Side-chain substitutions in a minibinder against an Mrr-like domain protein

The target was a bacterial protein containing a restriction system Mrr-like N-terminal domain, and the sequence used may represent just one domain of it. Its site was a mostly helical surface, with aromatic side chains flanked by charged ones.

Target sequence: MIKREELQDWVIAALKESGGSASIAEVARHIWINHENDLLASGELFFTWQYDMRWACTRLRERNIVQAAAESKRGIWTLSRL

Starting minibinder, 70 residues: QSLTEEEIAQLKEYNAKFFEFLVETEQEKGIDPGSPKSNKRMKKKIDELKEEFSGVIKKVKEIEELAKQQ

Backbone model:
Amino acid sequence: MIKREELQDWVIAALKESGGSASIAEVARHIWINHENDLLASGELFFTWQYDMRWACTRLRERNIVQAAAESKRGIWTLSRL
Amino acid sequence: QSLTEEEIAQLKEYNAKFFEFLVETEQEKGIDPGSPKSNKRMKKKIDELKEEFSGVIKKVKEIEELAKQQ
């Protein structure tokens, strides 16, 4: 069963494949295209995952994998350079 | 117990409508992503979609509960 924490890995992959940065909607589209079957089987997560991506980004920022909001253009998520 | 093809199509429609909402809200000026206002709008949209697709949502919850009992 896919859990909320797995969204972090999916967000990372979306950003990497988008050249290091993307809008929230672009990340959501990438996740759907690549993980549709997992999401369809995810129960309650299916109905909230687009909202829960924000929690995933917050966790990635805490881990220094995604740039802090102050360093990024509004509405754009950007991988840290490390 | 599993979802039928029609039930899966309804879930895909749910997701497509939520995606349309995301695109629309990204273009709105004056609303910060992640703000309390933005979060409230997202939760309201989830409630609206859950009302619209209540039948398939009930089926998904039933399947999930049965899996927990095994």

The binder lay against the site with two helices and the loop between them. Its first helix ran from target Leu40, Phe46 and Phe47 past Trp32 and Gln50 to Ile24 and Ala25. The loop reached target Arg74, and the second helix returned along Arg54 and Tyr51 to Phe47 and Glu44. All the structures and binding outcomes here were predicted, and none was measured. Each variant was made from the working design, the best at that point, and compared with it.

The first variant combined N15I and I31Q. Binder Asn15, in the first helix, had rested against target Trp32 and hydrogen-bonded to Trp49 and Gln50, while the backbone of binder Ile31, in the loop, bonded to target Arg74. Predicted binding was greatly reduced, and the binder could not be placed reliably. Isoleucine may have been a poor match for the polar groups around position 15, but the effects of the two substitutions could not be separated.

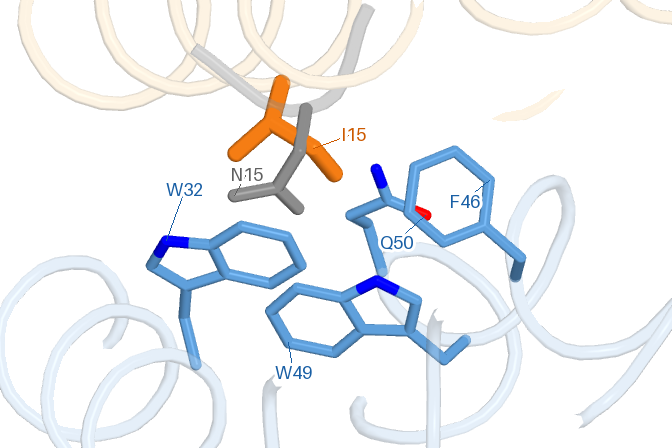
N15I beside target Trp32, Phe46, Trp49 and Gln50, with the old side chain in gray, the new one in orange and target residues in blue. Here and below, any dashes link polar atoms that lie close in one sampled model; some don't hold up in repeat predictions, and the text doesn't count them.

N39D put a charge in the second helix, where binder Asn39 had touched target Tyr51 and hydrogen-bonded to Arg54. Predicted binding was essentially unchanged, and the substitution was not kept. The aspartate stayed against Tyr51 and bonded to it in place of Arg54, perhaps a roughly even trade. No salt bridge appeared, despite the nearby arginine.

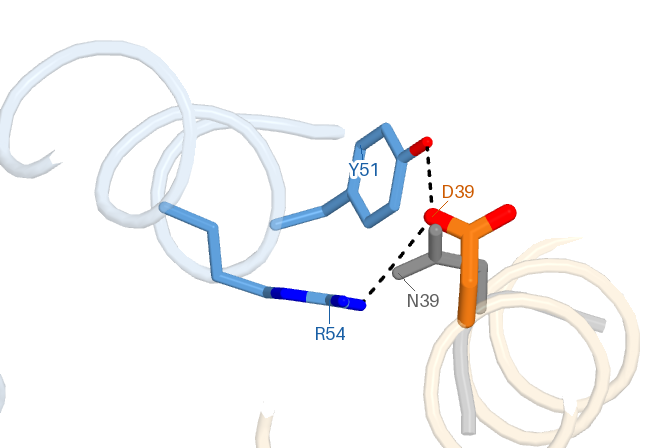
N39D with target Tyr51 and Arg54.

F18N replaced a first-helix phenylalanine that had lain against target Gln50. This variant came out far behind in the prediction. The asparagine still touched Gln50, but the binder loop rearranged its contacts, gaining target Thr58, Arg61 and Trp77, and binder Asn39 left target Tyr51. A small amide probably could not supply the nonpolar cover that the ring had given.

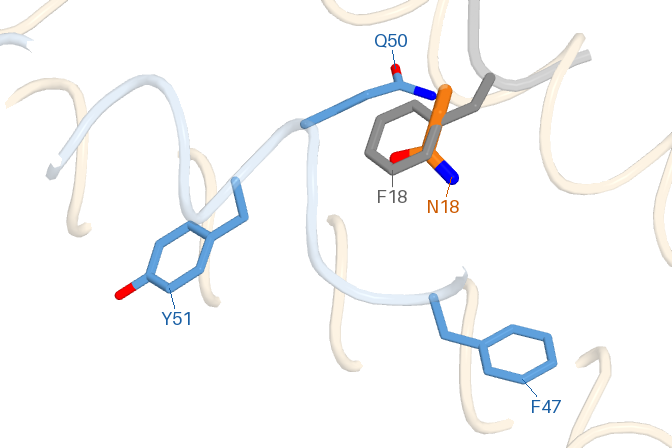
F18N among target Phe47, Gln50 and Tyr51.

Binder Leu11, changed next by L11N, had nestled among target Leu40, Phe46 and Phe47. The modelled interface deteriorated severely, leaving no trustworthy arrangement of the two chains. An amide buried in such a hydrophobic patch gives up its bonds to water with little in return, which was the likely cost here.

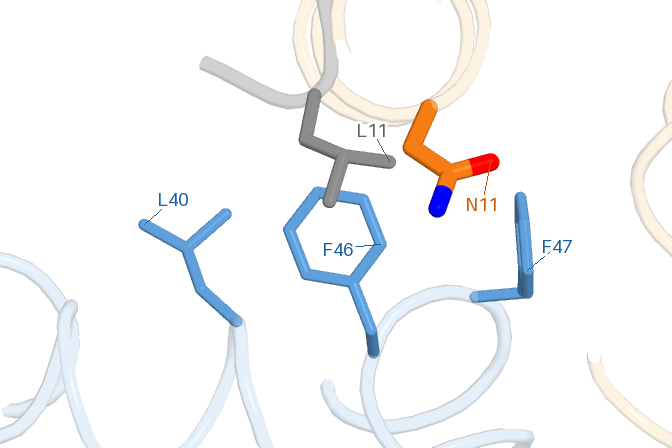
L11N with target Leu40, Phe46 and Phe47.

N15M came with S38E, replacing the binder asparagine that bonded to target Trp49 and Gln50 and a second-helix serine that bonded to target Arg54. The pair was strongly disfavored by the calculation. Methionine touched target Trp32, Phe46 and Trp49 without the former hydrogen bonds, and the glutamate found no lasting partner. Contacts with target Ile24 and Ala25 were also lost farther along the first helix. The longer side chain at position 15 may have disturbed the seating of that helix, although S38E could also have been responsible.

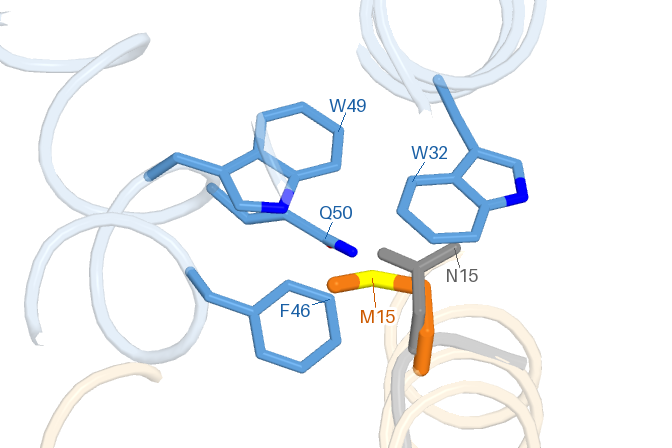
N15M beside target Trp32, Phe46, Trp49 and Gln50.

N15T changed only that same asparagine, the partner of target Trp32, Trp49 and Gln50. Predicted affinity was about the same, so the working design retained Asn15. Threonine kept the Trp32 contact but lost the hydrogen bonds, while binder Phe19 gained contacts with target Trp32 and Trp49 and a backbone bond to Gln50. The asparagine's bonds thus seemed dispensable, at least when the replacement was small and polar and a neighbor could compensate.

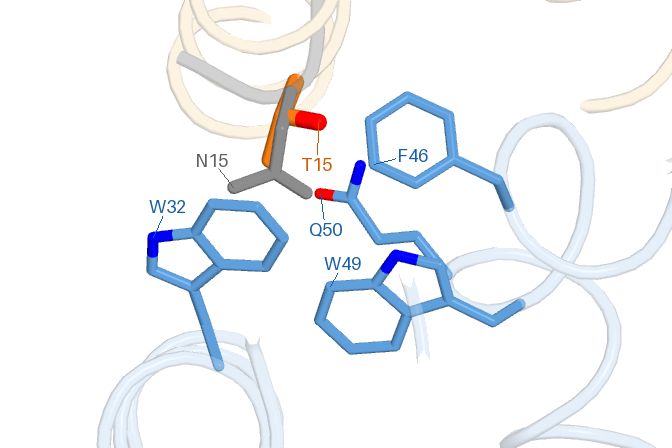
N15T with target Trp32, Phe46, Trp49 and Gln50.

N15Y and M42Y put a tyrosine on each binder helix, one where Asn15 had met target Trp32, Trp49 and Gln50, the other where Met42 had leaned on target Tyr51 and Arg54. Predicted affinity was much lower, and there was no dependable model of the complex. Crowding by either large ring was a plausible cause.

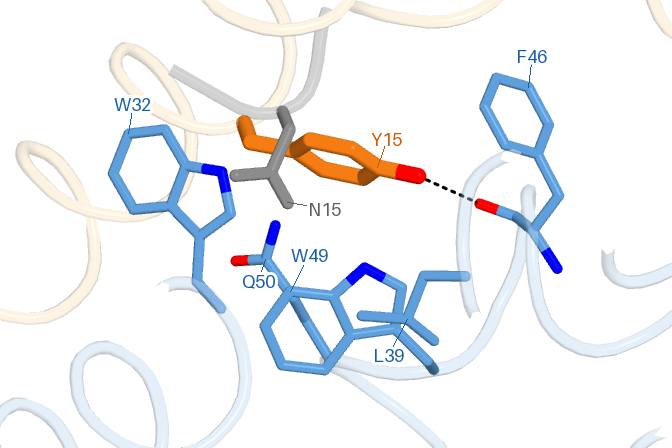
N15Y among target Trp32, Leu39, Phe46, Trp49 and Gln50.

F19W enlarged a first-helix ring that had sat against target Ala25 and Arg29. It came out level in the prediction and was not carried forward. Tryptophan kept the Arg29 contact and hydrogen-bonded to the backbone of Ala25, while binder Ile31 lost its bond to target Arg74. There was apparently room for a larger ring, but no net reward.

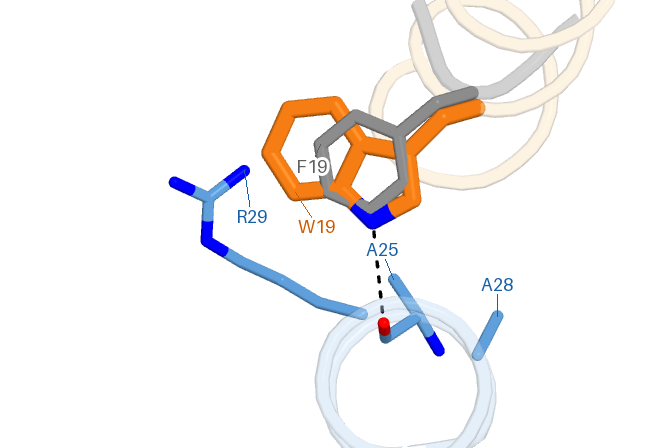
F19W with target Ala25, Ala28 and Arg29.

L11F and Y14K altered neighboring turns of the first helix. Binder Leu11 had contacted target Leu40, Phe46 and Phe47, and binder Tyr14 had touched both phenylalanines and bonded to the backbone of Phe47. Predicted binding was sharply reduced, and the binder's position became uncertain. A rigid ring may have fitted poorly at position 11, or a charged lysine may have been unwelcome against the aromatic patch.

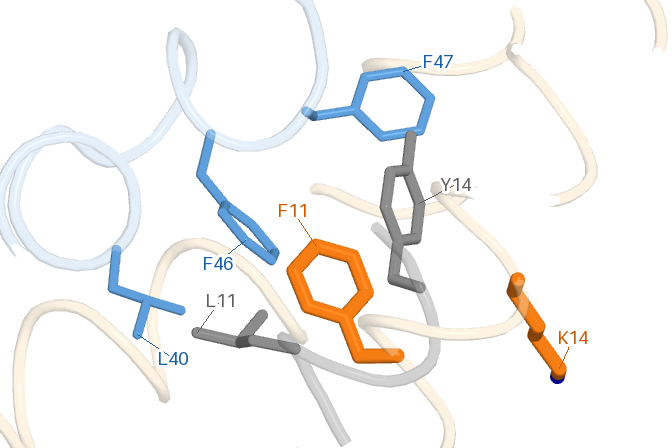
L11F and Y14K beside target Leu40, Phe46 and Phe47.

Y14F and F19L removed the hydroxyl from the tyrosine that bonded to the target Phe47 backbone and shrank the side chain facing target Ala25 and Arg29. The variant fell far behind in the prediction. Binder Phe14 still touched target Phe46 and Phe47 but made no hydrogen bond. Binder Leu19 kept target Ala25 and gained a backbone bond to Gln50, but no longer reached Arg29. Either loss could have mattered, conservative though both substitutions looked.

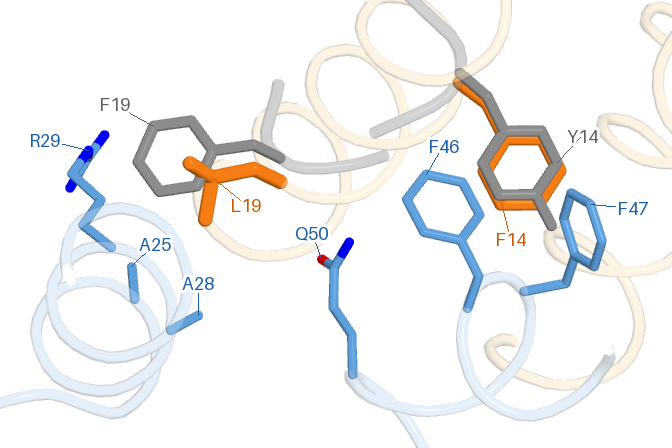
Y14F and F19L with target Ala25, Ala28, Arg29, Phe46, Phe47 and Gln50.

F18D and K43R changed the binder ring over target Gln50 and a second-helix lysine lying along target Tyr51. The calculation disfavored the pair. Aspartate remained against Gln50, arginine only grazed Tyr51, and the second helix lost contacts with target Thr48 and Arg54. As with F18N, a polar group at position 18 was a likely liability, though the arginine's share was unknown.

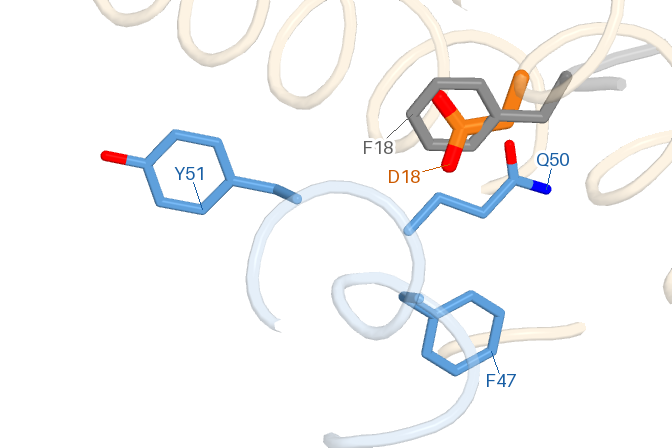
F18D beside target Phe47, Gln50 and Tyr51.

F18L exchanged the same ring over target Gln50 for a branched aliphatic side chain. Predicted binding was improved, and this became the working design. Leucine still touched Gln50, and the backbones of binder Asn15 and Phe19 now bonded to that glutamine, although some contacts went, including the bond from binder Ser38 to target Arg54. Those backbone bonds had also appeared in the F18D variant, so they could not explain the gain alone. Leucine probably preserved the nonpolar cover while fitting more easily than phenylalanine.

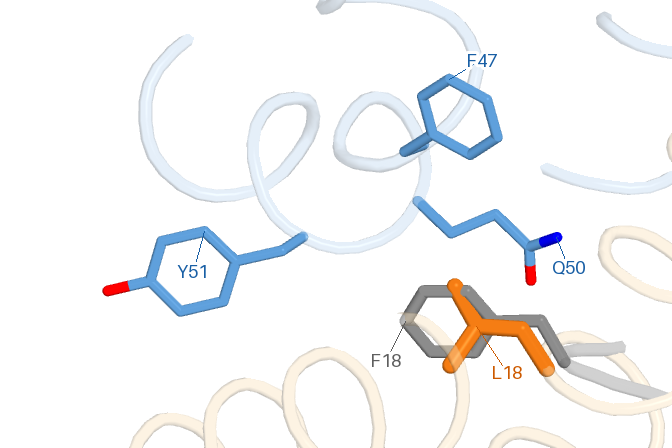
F18L with target Phe47, Gln50 and Tyr51.

On this background, L11Y and P33Y replaced the leucine among target Leu40, Phe46 and Phe47 and a loop proline that now touched target Gly75. Predicted affinity was lower. The binder shifted on the target, with its Tyr11 meeting target Trp32 and bonding to Trp49 and the Phe46 backbone, and its Tyr33 lying against target Tyr51, Arg54 and Trp55. Binder Lys12 lost its salt bridge to target Glu36, and binder Asn15 lost its contact with Trp32 and bond to Trp49. Accommodating one or both rings seemed to cost more than the new contacts returned.

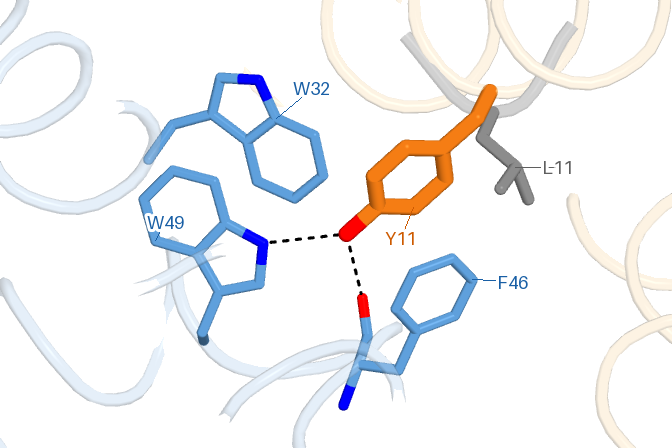
L11Y with target Trp32, Phe46 and Trp49, the old binder superimposed on the new pose.

G34E and I57Y lay far apart. Binder Gly34, in the loop, had only brushed target Ile24, and binder Ile57, in the second helix, had rested on target Phe47. The modelled interface improved, and both substitutions joined F18L in the working design. Glu34 lay against target Ile24 and Trp77, hydrogen-bonded to Trp77 and formed a salt bridge with Arg61. Tyr57 kept Phe47 and also reached target Glu44 with a hydrogen bond, while binder Lys61 regained a salt bridge to that glutamate. Each new side chain combined nonpolar contact with a matched polar partner, so either or both could have supplied the gain.

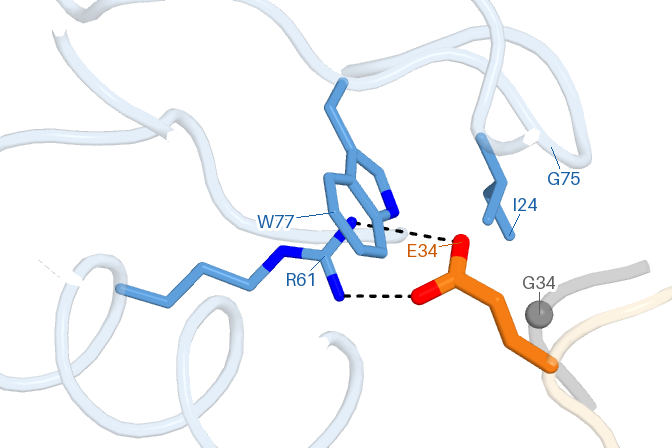
G34E among target Ile24, Arg61, Gly75 and Trp77.

E34F and E64Y replaced the binder glutamate paired with target Arg61 and Trp77 and another, late in the second helix, that touched target Met1 and Gly43. Predicted binding was reduced. Phe34 contacted target Arg54 and Trp77 without the salt bridge or hydrogen bond, while Tyr64 kept the earlier neighbors and added target Ser42. The lost polar pairing at position 34 was the more evident explanation, although it was not tested alone.

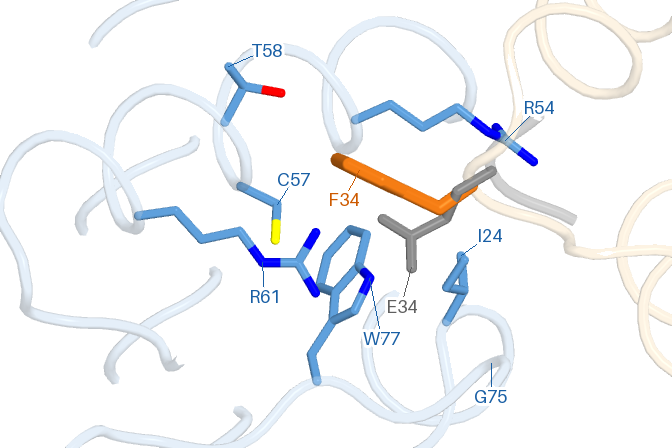
E34F with target residues including Ile24, Arg54, Arg61 and Trp77.

L11Y was also paired with L18F, changing the binder leucine among target Leu40, Phe46 and Phe47 and restoring the original ring over target Gln50. This variant was strongly disfavored by the calculation. Tyr11 gained target Trp32 and a bond to the Phe46 backbone but left Phe47. Phe18 still touched Gln50, and binder Tyr57 lost its hold on target Glu44. Undoing F18L probably accounted for part of the decline, and a ring at position 11 may have added to it.

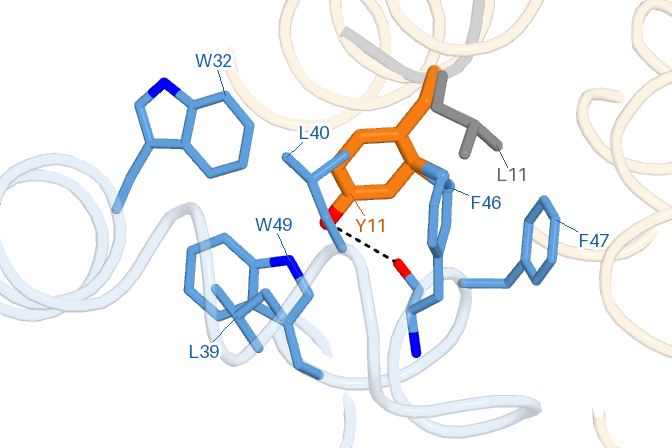
L11Y beside target Trp32, Leu39, Leu40, Phe46, Phe47 and Trp49.

The best design of the series carried F18L, G34E and I57Y. It came out far ahead of the start in the prediction, with a confidently modelled interface.

Final sequence: QSLTEEEIAQLKEYNAKLFEFLVETEQEKGIDPESPKSNKRMKKKIDELKEEFSGVYKKVKEIEELAKQQ

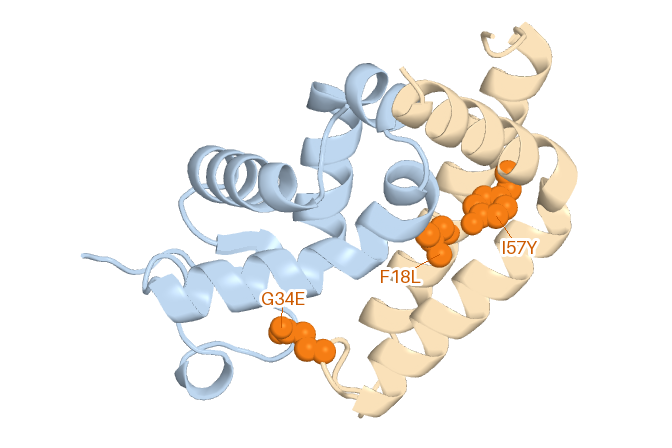
The whole final complex, with the target in pale blue, the binder in pale orange and the side chains that differ from the start as orange spheres.

On the binder's first helix, the predictions favored leucine at position 11 against target Leu40, Phe46 and Phe47, and a nonpolar residue at 18 over target Gln50, with leucine ahead of phenylalanine. Position 15 accepted small polar asparagine or threonine beside target Trp32, and position 19 accepted phenylalanine or tryptophan against target Arg29. Tyrosine appeared preferable at 14, where it bonded to the target Phe47 backbone, although it was never changed alone. Beyond that helix, the calculation favored the combination of glutamate at 34, facing target Arg61 and Trp77, and tyrosine at 57, spanning target Glu44 and Phe47. Binder Asn39, Met42, Lys43 and Ile46 covered target Tyr51 between them.

The clearest thing to avoid, by these predictions, was a small polar residue such as asparagine at binder position 11 or 18. Variants with aromatic rings at 11, or with isoleucine, methionine or tyrosine at 15, were also consistently disfavored, though each carried a second substitution. Overall, the predictions favored moderately sized side chains at the center of the interface and longer ones toward its ends, where they could reach a complementary polar group.